# Mutations in a minibinder against a Turicibacter sanguinis DUF1351 protein

The target was the DUF1351 domain-containing protein from Turicibacter sanguinis.

Target sequence: MELQVLQQSIPVVEFNKEDLRVFLEQQLEKYKNLVVTVDTEKDCKKAKAELGKLETAIETFRKDTKKQLSEPIAQFEADCKELVMLIQEVKKPIDTQLKEIEEHRKAEKEA

Starting minibinder sequence: SNNKSKKEIRVSVLEAEILTTNIQITTAQNALKSFKSKNDVDDPKSQKEIKKMEKKIEKLQKELAKLKKEKAKL

This is the structural model for those sequences.
Amino acid sequence: MELQVLQQSIPVVEFNKEDLRVFLEQQLEKYKNLVVTVDTEKDCKKAKAELGKLETAIETFRKDTKKQLSEPIAQFEADCKELVMLIQEVKKPIDTQLKEIEEHRKAEKEA
Amino acid sequence: SNNKSKKEIRVSVLEAEILTTNIQITTAQNALKSFKSKNDVDDPKSQKEIKKMEKKIEKLQKELAKLKKEKAKL
């Protein structure tokens, strides 16, 4: 019996990062030297809130994408662990008996 | 100058809202696609979740259309 890999793919995520970076740099330039005054305070609070929502949206996209890519890896790990555990359930009693024999030999010599 | 008019601030806020909503739509569409690829789409529990995801996407698309109308008025 041989271990056969039936299917394997490497996940890749490509998105229009460069286009978004250029757009964001252009839009964010309008805020770089913004001075908050009594007359603009309400509009500036709104701007800050909406920039925060944009930040969260990008982070949510990152987190959700990472989770989707990671789920097949978790299943692969679980499948491998199941096979290893079958071996461990047999190996553990053997190891225990071998250690008991060794402890008995040591006790006989010390006595 | 570096001092901005209230109109320029409002336009920038609207652009941020549009981009946020577009990102949310893409994220939700990818989640729906991922769900369909991992589940039996004919299963009643899966159909319920798919309809929920589709309704969320539709709500975001309506919000995007509203924001684009507001931008066109500026």

Every structure and effect described here was computed, and none was confirmed by experiment.

1. A note on Asn3Tyr+Ile9Ala: predicted binding went down. Ile9, in the binder's first helix, had rested against target Leu34, Thr40 and Asp43, and alanine kept none of those contacts. Tyr3, in the binder's opening loop, found no steady partner. Binder Ser12 and Glu15 gained hydrogen bonds, but binder Val13 lost target Lys46 and Ala47. Removing the isoleucine's hydrophobic bulk seemed the likelier cause, although the mutations were not separated.

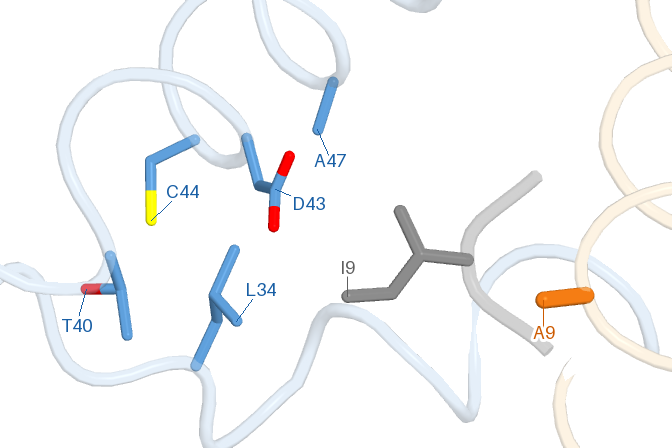
Ile9Ala, with the old side chain in gray, the new one in orange, and target Leu34, Thr40, Asp43, Cys44 and Ala47 in blue. In every panel, a dashed line is a polar contact in that particular model; the text counts only contacts that most of the models share.

2. Ser12Ala, compared with the current lead, still the starting design, was predicted to roughly preserve affinity. The serine, on the same helix, had leaned on target Tyr31. Alanine kept that contact, added target Lys30 and hydrogen-bonded to Tyr31 through its own backbone. The serine hydroxyl therefore looked dispensable, but the mutation was not kept.

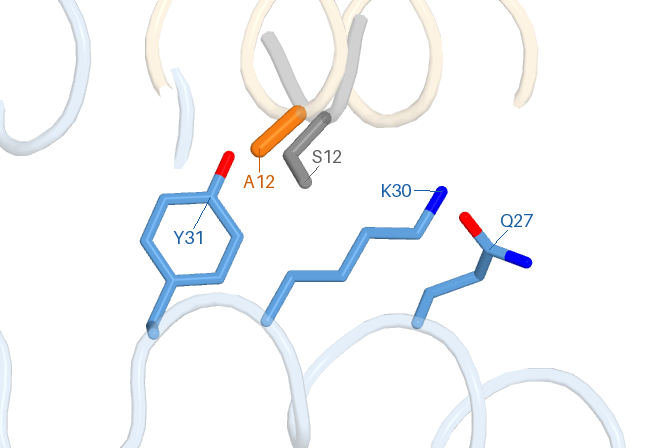
Ser12Ala beside target Gln27, Lys30 and Tyr31.

3. With Ile23Met+Asn30Leu, the binder was predicted to hold the target far less firmly. Further along the helix, Ile23 had touched target Ala57, while Asn30 only grazed target Phe61 and Gln68. The mutant could not be placed reliably on the target, so there were no new contacts to explain the loss or to assign it to either mutation.

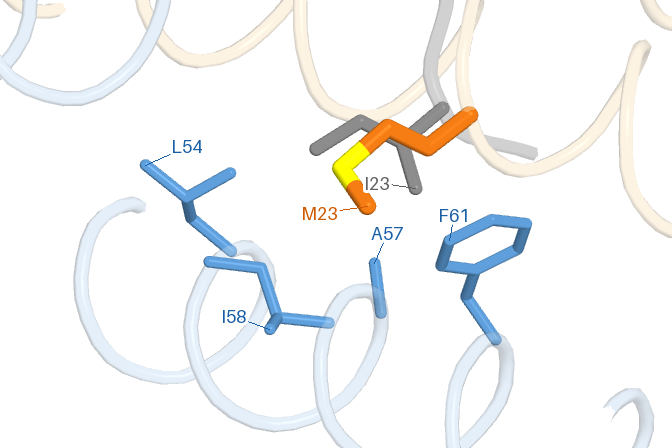
Ile23Met with target Leu54, Ala57, Ile58 and Phe61.

4. For Val13Thr, predicted binding went up. This helix residue already lay against target Lys46, Ala47 and Glu50, with its backbone hydrogen-bonded to target Tyr31. Threonine, similar in shape but carrying a hydroxyl, kept all of this and added a side-chain hydrogen bond to Tyr31. Binder Glu17 also gained a salt bridge to target Lys46. The benefit plausibly came from adding polar contacts without giving up packing, and this mutant became the current lead.

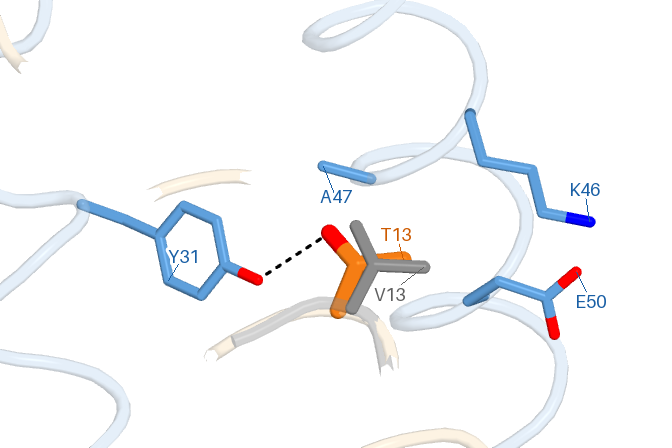
Val13Thr among target Tyr31, Lys46, Ala47 and Glu50.

5. Ile9Phe+Ala31Ser, compared with the current lead, was predicted to reduce affinity sharply. Phe9 kept target Leu34 but lost Asp43. Binder Thr13 lost its side-chain bond to target Tyr31, and binder Glu17 lost its salt bridge. Binder position 31, later in the helix, only brushed the target before and after. A rigid aromatic ring may have fitted poorly at position 9, though the serine could have contributed.

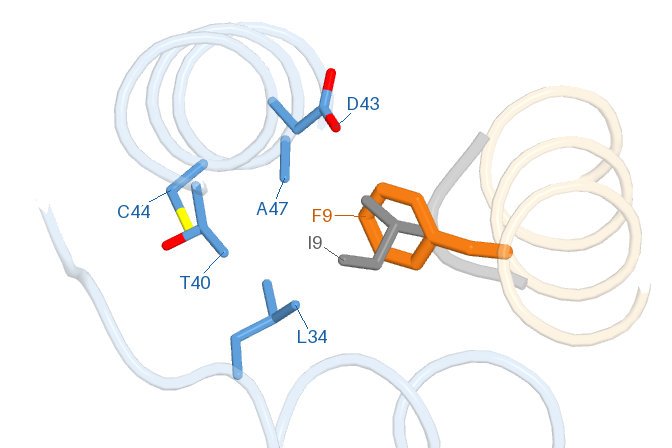
Ile9Phe near target Leu34, Thr40 and Asp43.

6. With Lys4Pro+Leu19Val, the modelled binder held the target about as firmly. In the loop, Pro4 reached target Leu34 where lysine had lacked a steady partner, and binder Asn3 bonded to the backbone of target Val35. In the helix, the shorter Val19 kept target Phe23 and Leu54 but lost Leu24. Gain and loss may have cancelled, and the current lead stood.

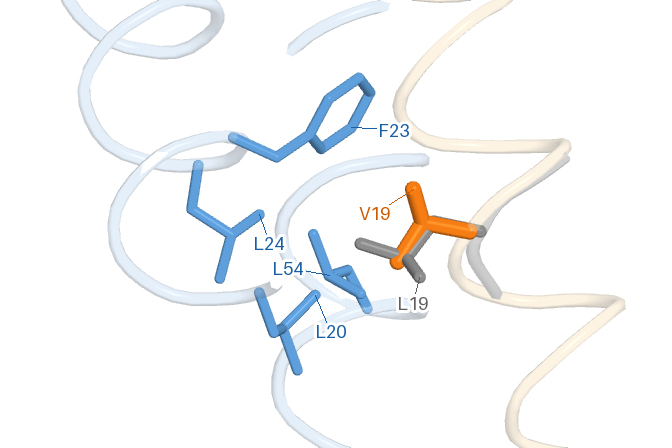
Leu19Val facing target Leu20, Phe23, Leu24 and Leu54.

7. For Lys4Asp+Thr20Gln, computed binding went down. Neither lysine nor aspartate at binder position 4 made a lasting contact. In the helix, Gln20 still lay against target Lys53 and Leu54, but it lacked the threonine's hydrogen bond to the Leu54 backbone. The longer side chain may have misplaced its polar group, although the charge reversal in the loop could also have mattered.

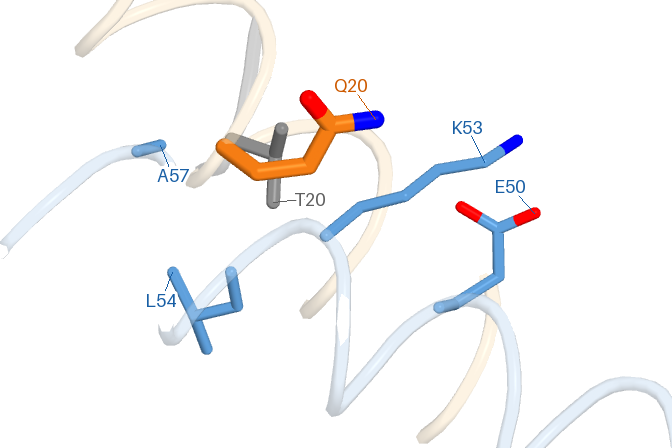
Thr20Gln with target Glu50, Lys53, Leu54 and Ala57.

8. Glu17Asp+Asn30Ala, compared with the current lead, was predicted to reduce affinity greatly. The shorter Asp17 lost the salt bridge to target Lys46 yet stayed near the negative charge of target Glu50. Binder Thr13 lost its side-chain bond to target Tyr31, and Ala30 gave up a glancing contact with target Phe61. Repulsion without a compensating attraction was a reasonable explanation, but neither mutation was tested alone.

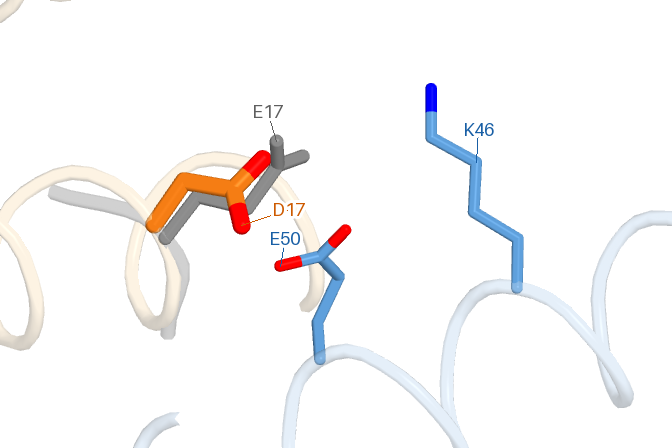
Glu17Asp beside target Lys46 and Glu50.

9. With Ser12Val+Asn30Asp, the binder was expected to hold the target less firmly. Val12 kept target Tyr31 and added Lys30, while Asp30 skimmed target Phe61 and Gln68 as asparagine had. Elsewhere, the salt bridge from binder Glu17 to target Lys46 disappeared. Valine and aspartate both tend to sit poorly within helices, but their own contacts did not explain the decline.

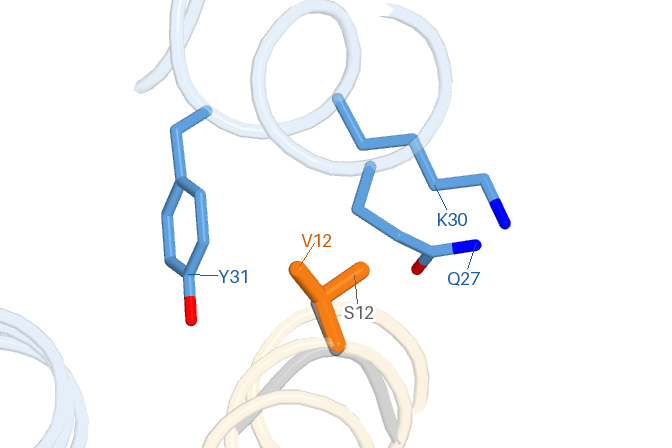
Ser12Val with target Gln27, Lys30 and Tyr31.

10. A note on Glu17Lys: predicted binding stayed about level. Lysine kept the contact with target Glu50 and removed the like-charge pairing, but forfeited the salt bridge to target Lys46. Binder Asn2 gained hydrogen bonds to the backbone of target Lys30 and Lys32, while binder Thr13 lost its bonds to target Tyr31. These changes apparently balanced, and the current lead stayed.

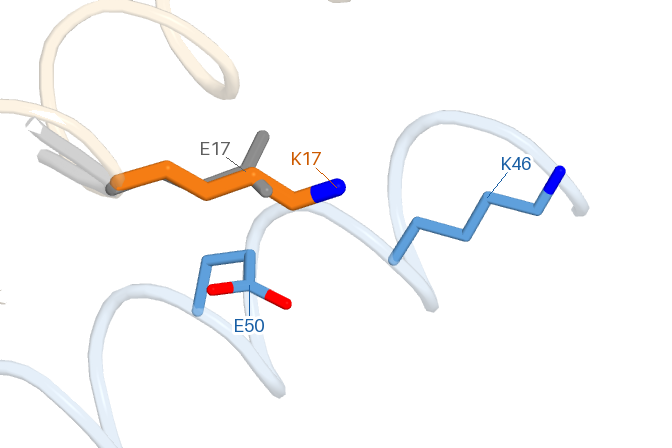
Glu17Lys beside target Lys46 and Glu50.

11. Asn3Tyr+Glu17Lys, compared with the current lead, was predicted to enhance affinity. The contact changes of the previous mutant recurred, and Tyr3 now lay against target Val35 and Thr37, where asparagine had made no steady contact. Since Glu17Lys alone was neutral, the comparison pointed to the tyrosine's broad ring. Tyr3 had found no partner alongside Ile9Ala, so its benefit probably depended on the surrounding residues. Both mutations were carried forward.

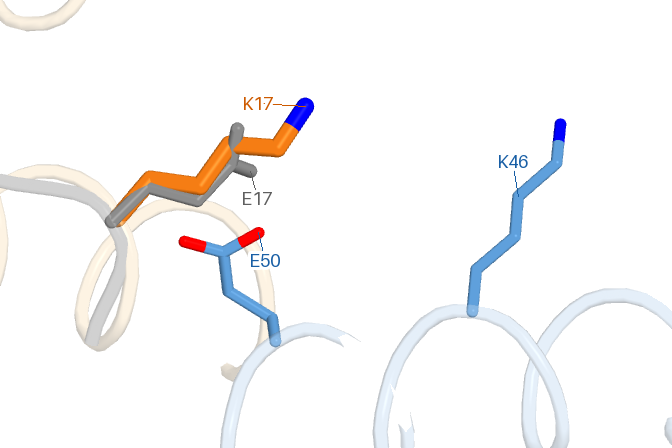
Glu17Lys, from Asn3Tyr+Glu17Lys, with target Lys46 and Glu50.

12. With Ser12Ala+Ala16Ile, the modelled binder held the target more firmly. Ala16, in the helix, had scarcely reached target Tyr31 and Glu50, whereas isoleucine pressed against both and extended to Leu51 and Leu54. Ala12 added target Lys30, and binder Thr13 recovered its hydrogen bonds to Tyr31. In exchange, binder Glu15 lost a salt bridge to target Lys30, binder Thr20 lost its bond to the Leu54 backbone, and binder Lys17 came near target Lys46. Filling a hydrophobic gap seemed the likeliest benefit, though Ser12Ala had been tested alone only in the starting design. This mutant became the current lead.

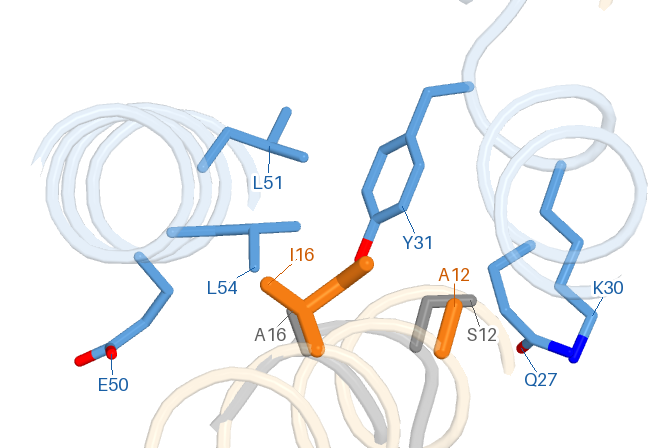
Ser12Ala+Ala16Ile among target Lys30, Tyr31, Glu50, Leu51 and Leu54.

13. For Ile9Leu, predicted binding went down. Leucine kept target Asp43 but traded Thr40 for Tyr31 and Cys44. Binder Asn2 meanwhile lost its hydrogen bonds to the backbone of target Lys30, Lys32 and Asn33. Because leucine and isoleucine are the same size, branching appeared to matter, perhaps by influencing how the binder's loop met the target.

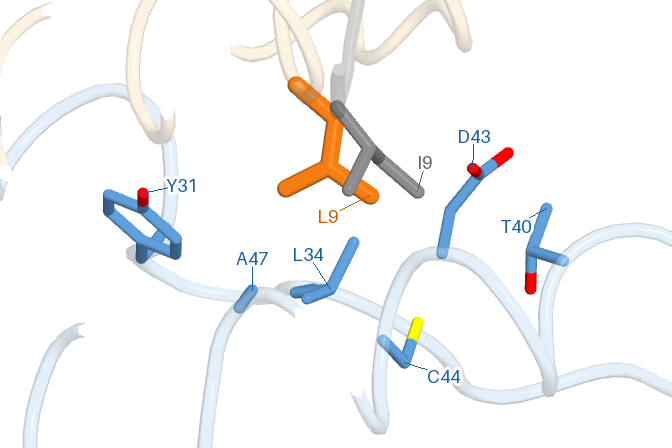
Ile9Leu near target Tyr31, Thr40, Asp43 and Cys44.

14. Lys4Met, compared with the current lead, was predicted to leave affinity about the same. Methionine lay against target Lys30 and Leu34, just as the lysine by now did. This suggested that the loop contact did not need a positive charge. The mutation was not retained.

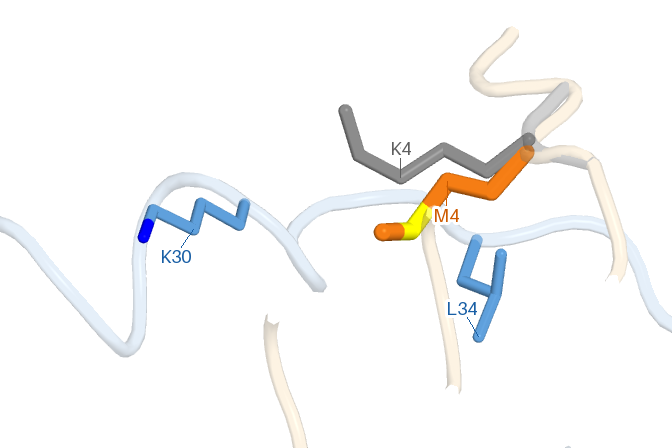
Lys4Met beside target Lys30 and Leu34.

15. With Glu15Ile, the binder was predicted to hold the target about as firmly. Isoleucine kept the glutamate's contact with target Gln27 and added Phe23. The extra hydrophobic contact brought no evident benefit at this helix position, and Glu15 stayed.

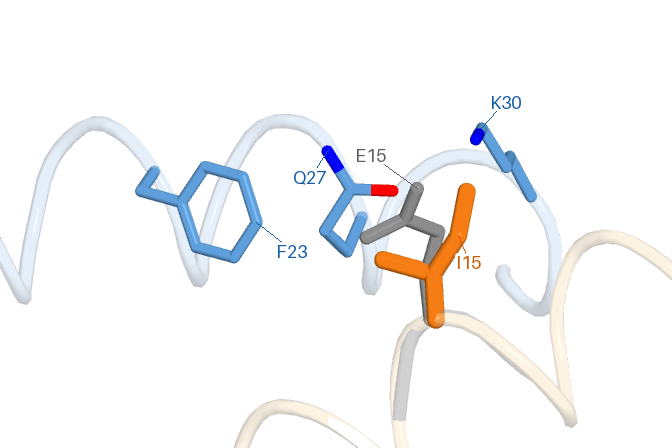
Glu15Ile with target Phe23, Gln27 and Lys30.

16. For Ile16Val+Lys38Arg, computed binding roughly stayed put. Val16 still reached target Tyr31, Glu50, Leu51 and Leu54. At the far end of the helix, Arg38 kept the salt bridge to target Glu71 and also rested against it. Both conservative swaps seemed to preserve the relevant chemistry, and neither was adopted.

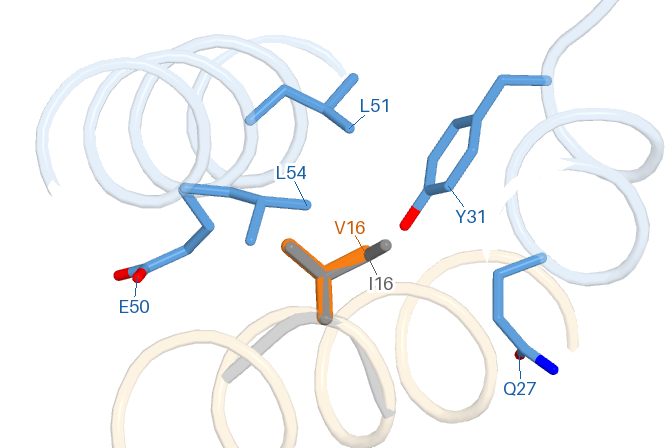
Ile16Val among target Tyr31, Glu50, Leu51 and Leu54.

The best design overall was mutant 12, which carried Asn3Tyr+Ser12Ala+Val13Thr+Ala16Ile+Glu17Lys. It was predicted to bind far better than the starting design, with a confidently modelled interface.

Final sequence: SNYKSKKEIRVATLEIKILTTNIQITTAQNALKSFKSKNDVDDPKSQKEIKKMEKKIEKLQKELAKLKKEKAKL

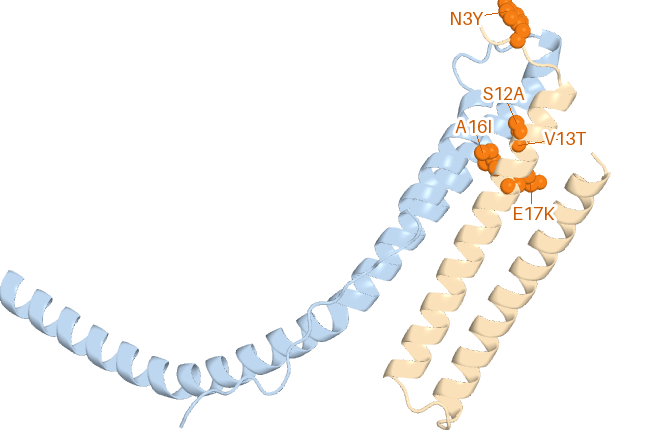
The whole final complex, with the target in pale blue, the binder in pale orange and the side chains that differ from the start as orange spheres.

For this target, the predictions favored a long binder helix with a largely hydrophobic contact face. Binder position 9 did best as isoleucine, against target Thr40 and Asp43. Position 13 favored threonine, whose hydroxyl could bond to target Tyr31. Position 16 suited a branched hydrophobic residue, isoleucine or apparently valine, reaching target Leu51 and Leu54. Binder Leu19, Thr20 and Ile23 continued that face across target Phe23, Leu54, Ala57 and Ile58, while position 12 accepted a small serine or alanine.

The predictions also favored an engaged opening loop, with binder Asn2 bonding to the target backbone and binder Tyr3 covering target Val35 and Thr37. Positive side chains at binder positions 10 and 38 paired with target Asp43 and Glu71, respectively. Binder positions 4 and 15 tolerated hydrophobic replacements, and position 17 accepted glutamate or lysine.

The clearest change to avoid, according to the predictions, was replacing binder Ile9, even with leucine. Val12, Asp17, Gln20, Met23 and replacements of Asn30 in the binder also warranted caution, although each appeared only in a double mutant and could not be blamed alone.